The binder covers a largely helical surface of its target, a bacterial type I restriction modification DNA specificity domain-containing protein, along with the neighbouring N-terminal loop and a little strand. It is a 94-residue minibinder that meets this surface with two helices.

Target sequence: MGEWKNVRVGELGKIITGKTPKTSISDNYGGRIPFLTPSDNMSVKYVGKTSKTLTEKGLLEVKNAILPENSVCVSCIGSDLGKAVITTCPTVTNQQINSIIVDEKSFDVSFVYYAMQILGKKMNFISKTSTAVPIVNKSSFSSYEIKCPPREDQKRIAAVLSALDSKIECNKKINDNLAA

Starting binder sequence: DDDDDDDDDDDDDDEDEDEKRRRDSRENKEDQLEMFELFMEEIKKRKEELEGGDDEDDGEFYKEAKKEFEEILGLDDKEQKKLLKKRRKKKKRQ

Structure prediction before any mutation:
């Protein structure tokens, strides 16, 4: 096992806070580009389809907030604080989600996802001991630290959790097919 | 629970190169154990989701995943217990 380092979230890649195209312009919505918000199901590992979508026109309003596939999105507000998903295509989120365009040369995307789930649970737990509405802005999100092994060990650790998640998803599909 | 007998850090800390290397090695093992505990919590959560189906094969799948994860980290049981004791003392002081 190689040496573990203390790494700031901001060092994992490029941090993007989401941005919402003007809702008064209906031509911004209804296209092919997923528009992820915390109201979507963020309890699955991968997200593709979202409740709302953007057109190419809507995308141009927020071009600096576009996430490529394999970006890690983290809900940073409310009771959904700390939930995470991985994008499967170019995606935009609203401002309640902070995302990481992972530096894949140094970090494994799946490992970063599981590390964000762990960090997110810690953030969520701390927020429940406070009277204030929980919120984690971009600066605070970027400043959190994780313990990070070399990339090869990241891949091995993530593969264990990914195998468990795949088995759970497989069981859900079998159970759904058997439901009357 | 004698908090003040290990206050070696209340003096100016003048380490040589060998002492720094030993200290860095201990801190890396403590970091590995901390991350092991956090990732094991995630594995245990998945175990609960698998066992919600009440399937013995899911229990064996969890056991194999846990074994593989322990092998990846390379921590033996004695070393794990020692580091967990030290970490619990740190938490109490905070």
């Amino acid at each position: 096992m190689g040496e573990w380092k203390n790494v700031r979230v901001g060092e994992l890649g490029k941090i993007i806070t989401g941005k919402t195209p003007k809702t008064s312009i209906s031509d911004n919505y209804g296209g092919r580009i997923p528009f992820l918000t915390p109201s979507d199901n963020m309890s699955v590992k991968y997200v593709g389809k979202t409740s709302k979508t953007l057109t190419e026109k809507g995308l141009l309003e927020v071009k600096n907030a576009i996430l490529p596939e394999n970006s890690v999105c983290v809900s940073c507000i409310g009771s959904d604080l700390g939930k995470a998903v991985i994008t499967t295509c170019p995606t935009v989120t609203n401002q309640q989600i902070n995302s990481i365009i992972v530096d894949e040369k140094s970090f494994d995307v799946s490992f970063v996802y599981y590390a964000m789930q762990i960090l997110g649970k810690k953030m969520n737990f701390i927020s429940k001991t406070s009277t204030a509405v929980p919120i984690v802005n971009k600066s605070s999100f970027s400043s959190y630290e994780i313990k990070c092994p070399p990339r090869e060990d990241q891949k091995r650790i993530a593969a264990v959790l990914s195998a468990l998640d795949s088995k759970i998803e497989c069981n859900k599909k079998i159970n759904d097919n058997l439901a009357a | 629970d004698d908090d003040d007998d290990d206050d070696d850090d209340d003096d100016d800390d003048d380490e040589d190169e060998d002492e720094k290397r030993r200290r860095d090695s201990r801190e890396n093992k403590e970091d590995q154990l901390e991350m092991f505990e956090l990732f094991m919590e995630e594995i245990k959560k998945r175990k609960e989701e698998l066992e919600g189906g009440d399937d013995e094969d899911d229990g064996e799948f969890y056991k194999e995943a846990k074994k593989e994860f322990e092998e990846i980290l390379g921590l033996d049981d004695k070393e794990q217990k020692k580091l967990l004791k030290k970490r619990r003392k740190k938490k109490k002081r905070q």

All structures and outcomes here are computed predictions, and none has been checked by experiment. Each design is made from the running best and compared with it, beginning with the starting binder.

What happens when the binder's Lys45, in the first helix, is changed to Ile?

Result: The predicted stability of the complex is about the same. Lys45 sits near the like charge of the target's Lys121, which Ile only grazes. Removing that possible repulsion brings no evident gain, and the running best stays.

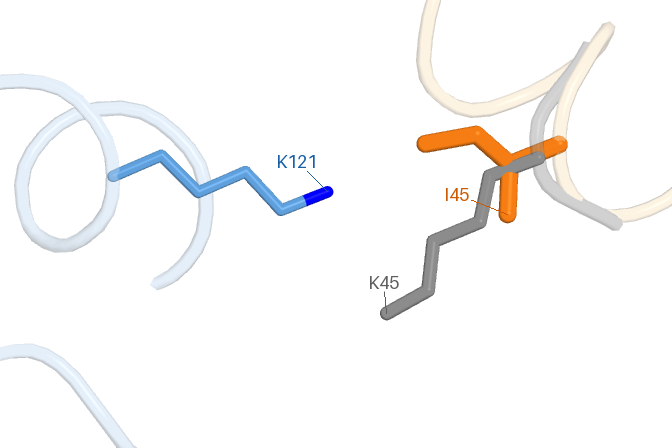
Lys45 to Ile beside the target's Lys121, with the old side chain gray, the new one orange and target residues blue. These views use one predicted model apiece and draw its polar contacts as dashes; the text goes by what most predictions agree on, which may be fewer bonds.

What does Glu42 to Met do in the binder's first helix?

Result: Predicted stability hardly changes, so the mutation is not kept. Glu42 packs against the target's Ile118 and forms a salt bridge with Lys121. Met gives up the bridge but lies against Tyr114, Gln117, Ile118 and Leu161, so added packing may offset the lost charge pair.

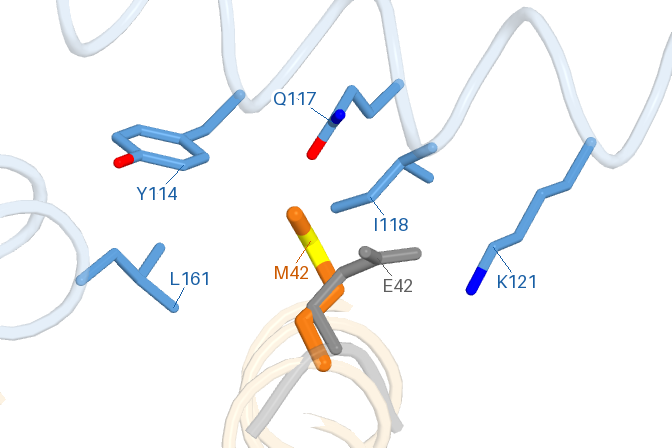
Glu42 to Met, with the target's Tyr114, Gln117, Ile118, Lys121 and Leu161.

How does the complex respond to Tyr62 to His in the binder's second helix?

Result: This mutation is predicted to destabilize the complex. Tyr62 only brushes the target's Leu164, and with His the binder cannot be placed reliably. So slight a contact does not explain the loss.

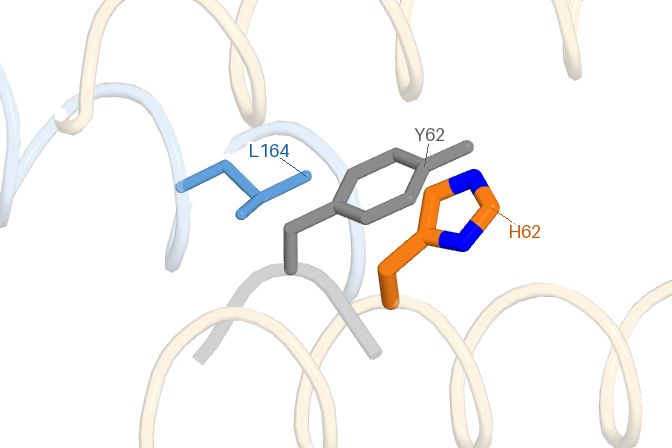
Tyr62 to His, near the target's Leu164.

What follows from changing the binder's Phe39, in the first helix, to Ala?

Result: A large destabilization is predicted. Phe39 rests in a hydrophobic patch formed by the target's Phe111, Ile118, Ile157 and Leu161. The Ala design has no dependable binding pose, probably because a methyl group cannot fill the space left by the ring.

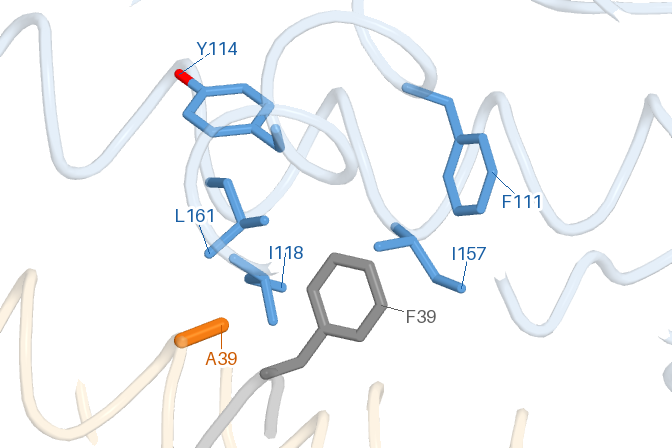
Phe39 to Ala, with the target's Phe111, Tyr114, Ile118, Ile157 and Leu161.

How does Glu68 to Phe fare in the binder's second helix?

Result: It is predicted to destabilize the complex greatly. Glu68 lies against the target's Val160, and with Phe the binder's position becomes uncertain. A rigid ring may fit poorly here, and it removes a negative charge near the target's Arg156.

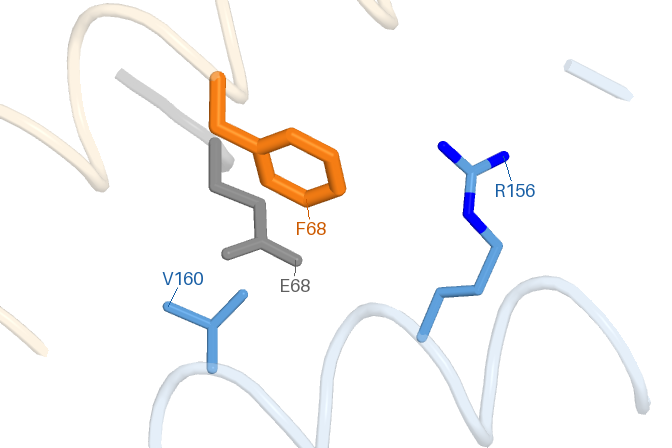
Glu68 to Phe, laid onto the earlier design's pose, with the target's Arg156 and Val160.

What is the effect of Leu38 to Phe in the binder's first helix?

Result: The model predicts that it destabilizes the complex. Both side chains pack against the target's Ile118, so the extra bulk finds no new partner. The contacts alone do not show why Leu does better.

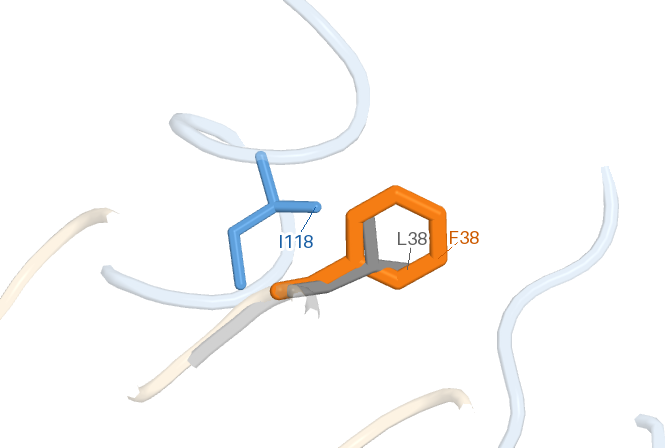
Leu38 to Phe, beside the target's Ile118.

What if the binder's Phe39 is changed to Leu?

Result: The complex is predicted to be destabilized, though less than with Ala. Leu still reaches the target's Ile118 and Ile157 but loses Phe111 and Leu161. Together, the two substitutions suggest that this patch needs size as well as hydrophobicity.

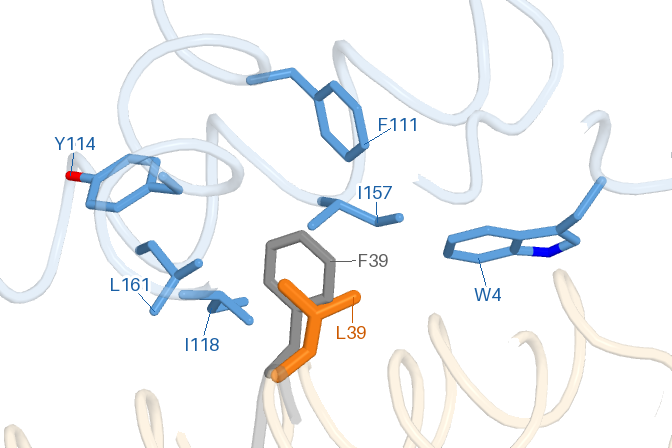
Phe39 to Leu, with the target's Trp4, Phe111, Tyr114, Ile118, Ile157 and Leu161.

What happens with Glu42 to Arg and Leu50 to Lys together in the binder's first helix?

Result: The pair is predicted to destabilize the complex severely, and no reliable pose emerges. Glu42 pairs with the target's Lys121, while Leu50 packs against Lys167 and Ile168. Each mutation puts a positive charge where a target lysine could repel it, but their effects cannot be separated.

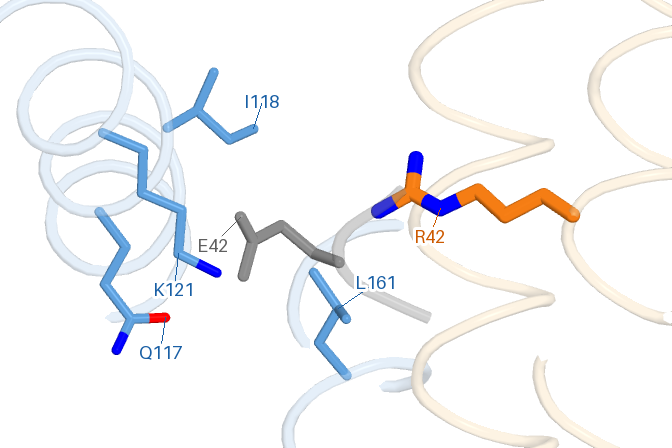
Glu42 to Arg, laid onto the earlier design's pose, with the target's Gln117, Ile118, Lys121 and Leu161.

What does Arg46 to Trp do in the binder's first helix?

Result: The prediction is a strongly destabilized complex. Arg46 hydrogen-bonds to the target's Gln117, forms a salt bridge with Asp165 and packs along Leu161, Leu164 and Ile168. Trp cannot supply that combination of reach and charge, which may be why the binder has no well-defined placement.

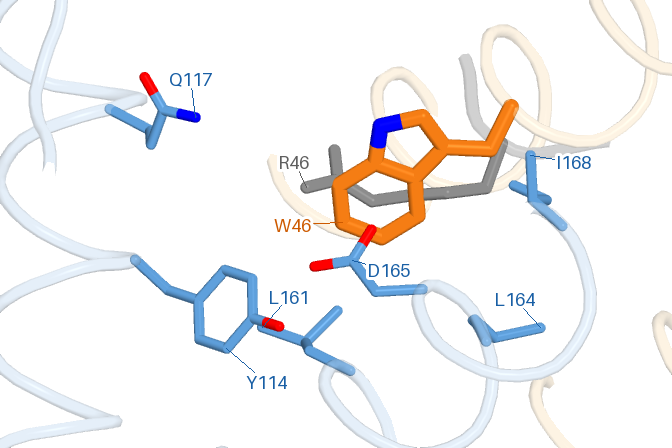
Arg46 to Trp, with the target's Tyr114, Gln117, Leu161, Leu164, Asp165 and Ile168.

How does the complex respond to Ala65 to Gln in the binder's second helix?

Result: This mutation is predicted to stabilize the complex, and the design becomes the running best. Both residues pack against the target's Leu164. The longer Gln may cover it more fully, though no new partner explains the gain. The binder's Gln32 loses its hydrogen bond to the backbone of the target's Gly2, as it also does in some neutral and destabilized designs.

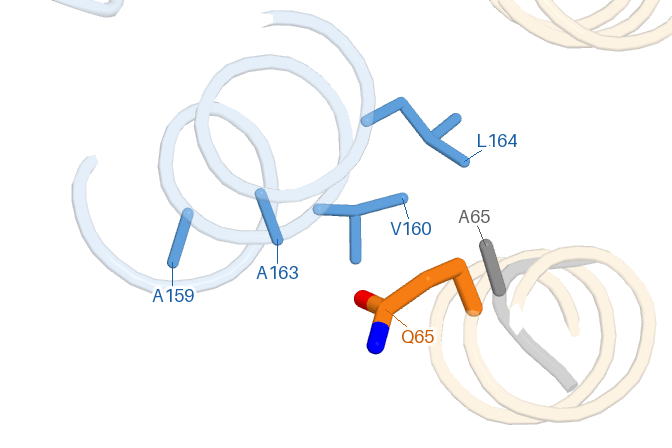
Ala65 to Gln, with the target's Ala159, Val160, Ala163 and Leu164.

What follows from adding Asp31 to Met in the binder's first helix and Phe69 to Ala in its second?

Result: Together they are predicted to stabilize the complex, and both join Gln65 in the running best. Met31 gives up Asp's salt bridge with the target's Lys147 but still packs against it, and also reaches Trp4 and Lys5. Ala69 keeps Phe's contact with the target's Val160 and loses Ile157.

Elsewhere, the binder's Asn28 gains packing against the target's Glu3 and Trp4, and its Glu34 against Lys147. The binder's Glu68 loses a salt bridge with Arg156, and its Leu73 leaves Met1. Broader packing around the target's N-terminus may outweigh the losses, but neither mutation can be credited alone.

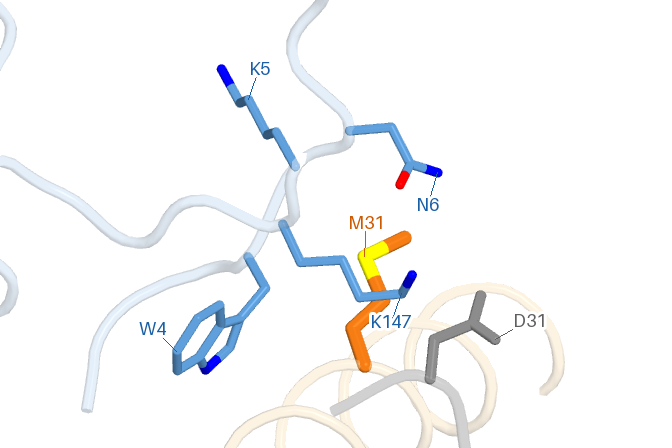
Asp31 to Met, with the target's Trp4, Lys5, Asn6 and Lys147.

How do Glu42 to Ala in the binder's first helix and Leu73 to Phe in its second fare together?

Result: They are predicted to destabilize the complex, so neither is kept. Ala42 still touches the target's Leu161 but loses Ile118 and the salt bridge with Lys121. Phe73 adds the target's Met1 to Leu's partners, Trp4 and Ile157. Unlike Met, Ala offers no new packing in exchange for the bridge, which is a plausible cause, although Phe73 could also contribute.

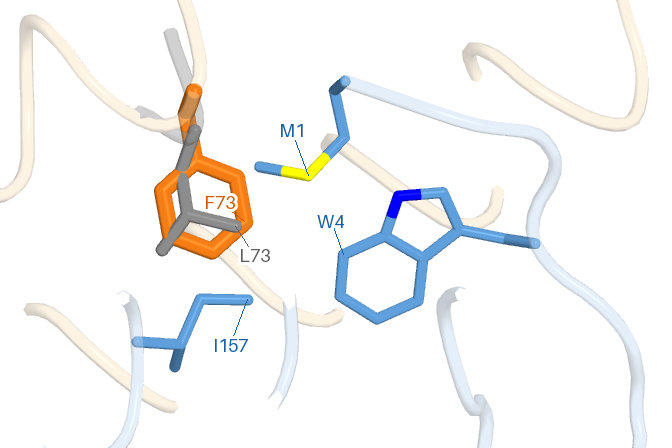
Leu73 to Phe, with the target's Met1, Trp4 and Ile157.

What is the effect of Gln32 to Lys in the binder's first helix?

Result: The complex is predicted to be greatly destabilized. Gln32 packs against the target's Met1 and Trp4, whereas Lys keeps only Trp4, and the binder's Leu73 loses the target's Ile157. A positive charge may sit badly among these nonpolar groups. The binder's Glu68 regains its bridge to Arg156 without rescuing the design.

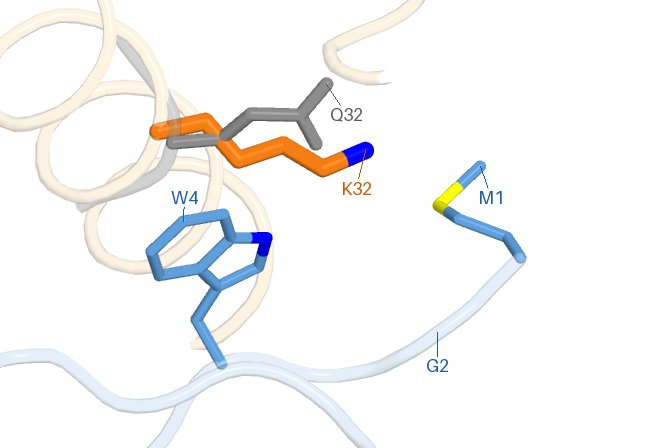
Gln32 to Lys, with the target's Met1, Gly2 and Trp4.

What if the binder's Asn28, in the first helix, is changed to Gln?

Result: Stability is predicted to be essentially unchanged, and Asn stays. Either amide packs against the target's Glu3 and Trp4 and hydrogen-bonds to the Trp4 backbone. The extra length appears to be tolerated, although the binder's Met31 loses touch with the target's Lys5.

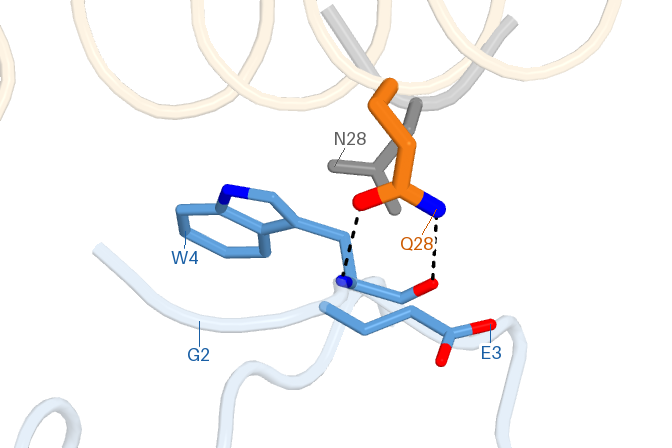
Asn28 to Gln, with the target's Gly2, Glu3 and Trp4.

What happens when the binder's Arg46 is changed to Lys?

Result: A sharp destabilization is predicted. Lys keeps the salt bridge with the target's Asp165 and the packing along Leu161, Leu164 and Ile168, but loses the hydrogen bond to Gln117. The binder's Glu42 and Ile43 also lose the target's Leu161. Considered alongside Trp, this suggests that the site needs Arg's branched guanidinium group, which can engage both polar partners.

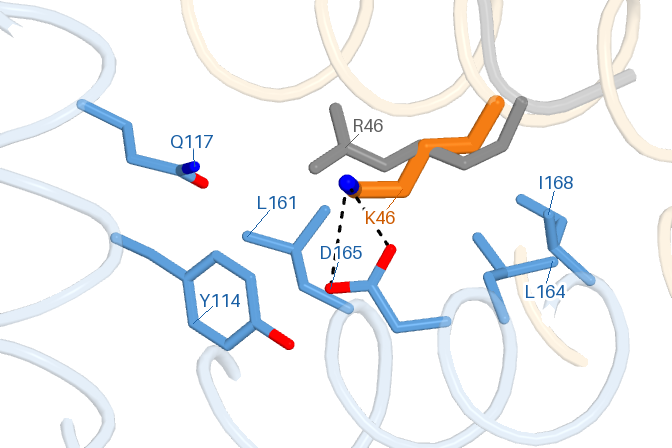
Arg46 to Lys, with the target's Tyr114, Gln117, Leu161, Leu164, Asp165 and Ile168.

What do Asp24 to His and Gln32 to Lys do together in the binder's first helix?

Result: This pair is predicted to destabilize the complex greatly. Asp24 has no consistent contact, and His only skims the target's Glu3. Lys32 again keeps the target's Trp4 and loses Met1. Because Lys32 alone produces a large loss, it is the likely cause.

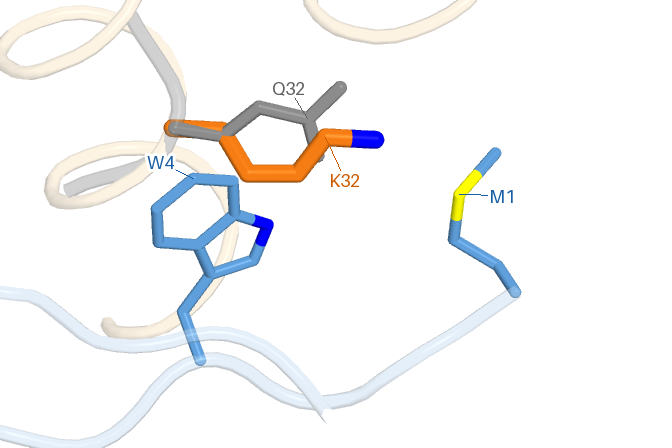
Gln32 to Lys, with the target's Met1 and Trp4.

How does the binder's Phe39 to Leu fare now that Met31, Gln65 and Ala69 are present?

Result: Here it is predicted to destabilize the complex strongly. Leu touches the target's Ile157 and Leu161, just as Phe does in the running best. However, the binder's Glu42 and Ile43 lose Leu161, and its Ala69 loses Val160. With the Phe69 ring gone, the interface may depend more on the bulk of Phe39.

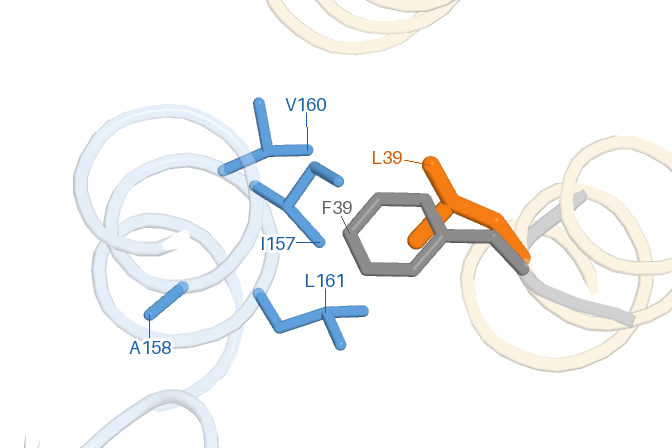
Phe39 to Leu, with the target's Ile157, Ala158, Val160 and Leu161.

The best design overall carries Asp31 to Met, Ala65 to Gln and Phe69 to Ala. Its interface is modelled with confidence, and its complex is predicted to be far more stable than the starting one.

Final binder sequence: DDDDDDDDDDDDDDEDEDEKRRRDSRENKEMQLEMFELFMEEIKKRKEELEGGDDEDDGEFYKEQKKEAEEILGLDDKEQKKLLKKRRKKKKRQ

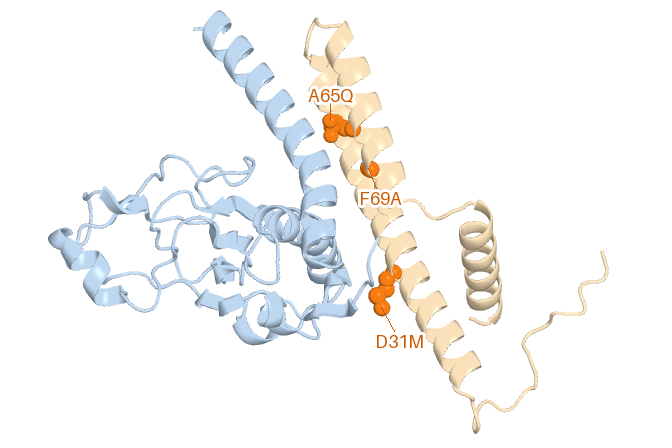
The whole final complex, with the target pale blue, the binder pale orange and side chains that differ from the start as orange spheres.

For this target, the predictions favor a large aromatic side chain at binder position 39, Phe, against the target's Ile157 and Leu161. They favor Arg at binder position 46 to link the target's Gln117 and Asp165, and neutral Gln over Lys at position 32 beside the target's Met1 and Trp4.

Around these anchors, they favor the binder's Gln65 against the target's Leu164, and Met31 against Trp4, Lys5 and Lys147 in combination with a small Ala69. Binder position 42 accepts either Glu for charge pairing or Met for packing, position 28 takes Asn or Gln, and position 45 takes Lys or Ile.

The predictions argue against shrinking the binder's Phe39, replacing Arg46 with Lys or Trp, putting Phe at position 38 or 68, and changing Tyr62 to His. They also disfavor Arg42 with Lys50, which face target lysines, and Ala42 with Phe73, though both are assessed only as pairs.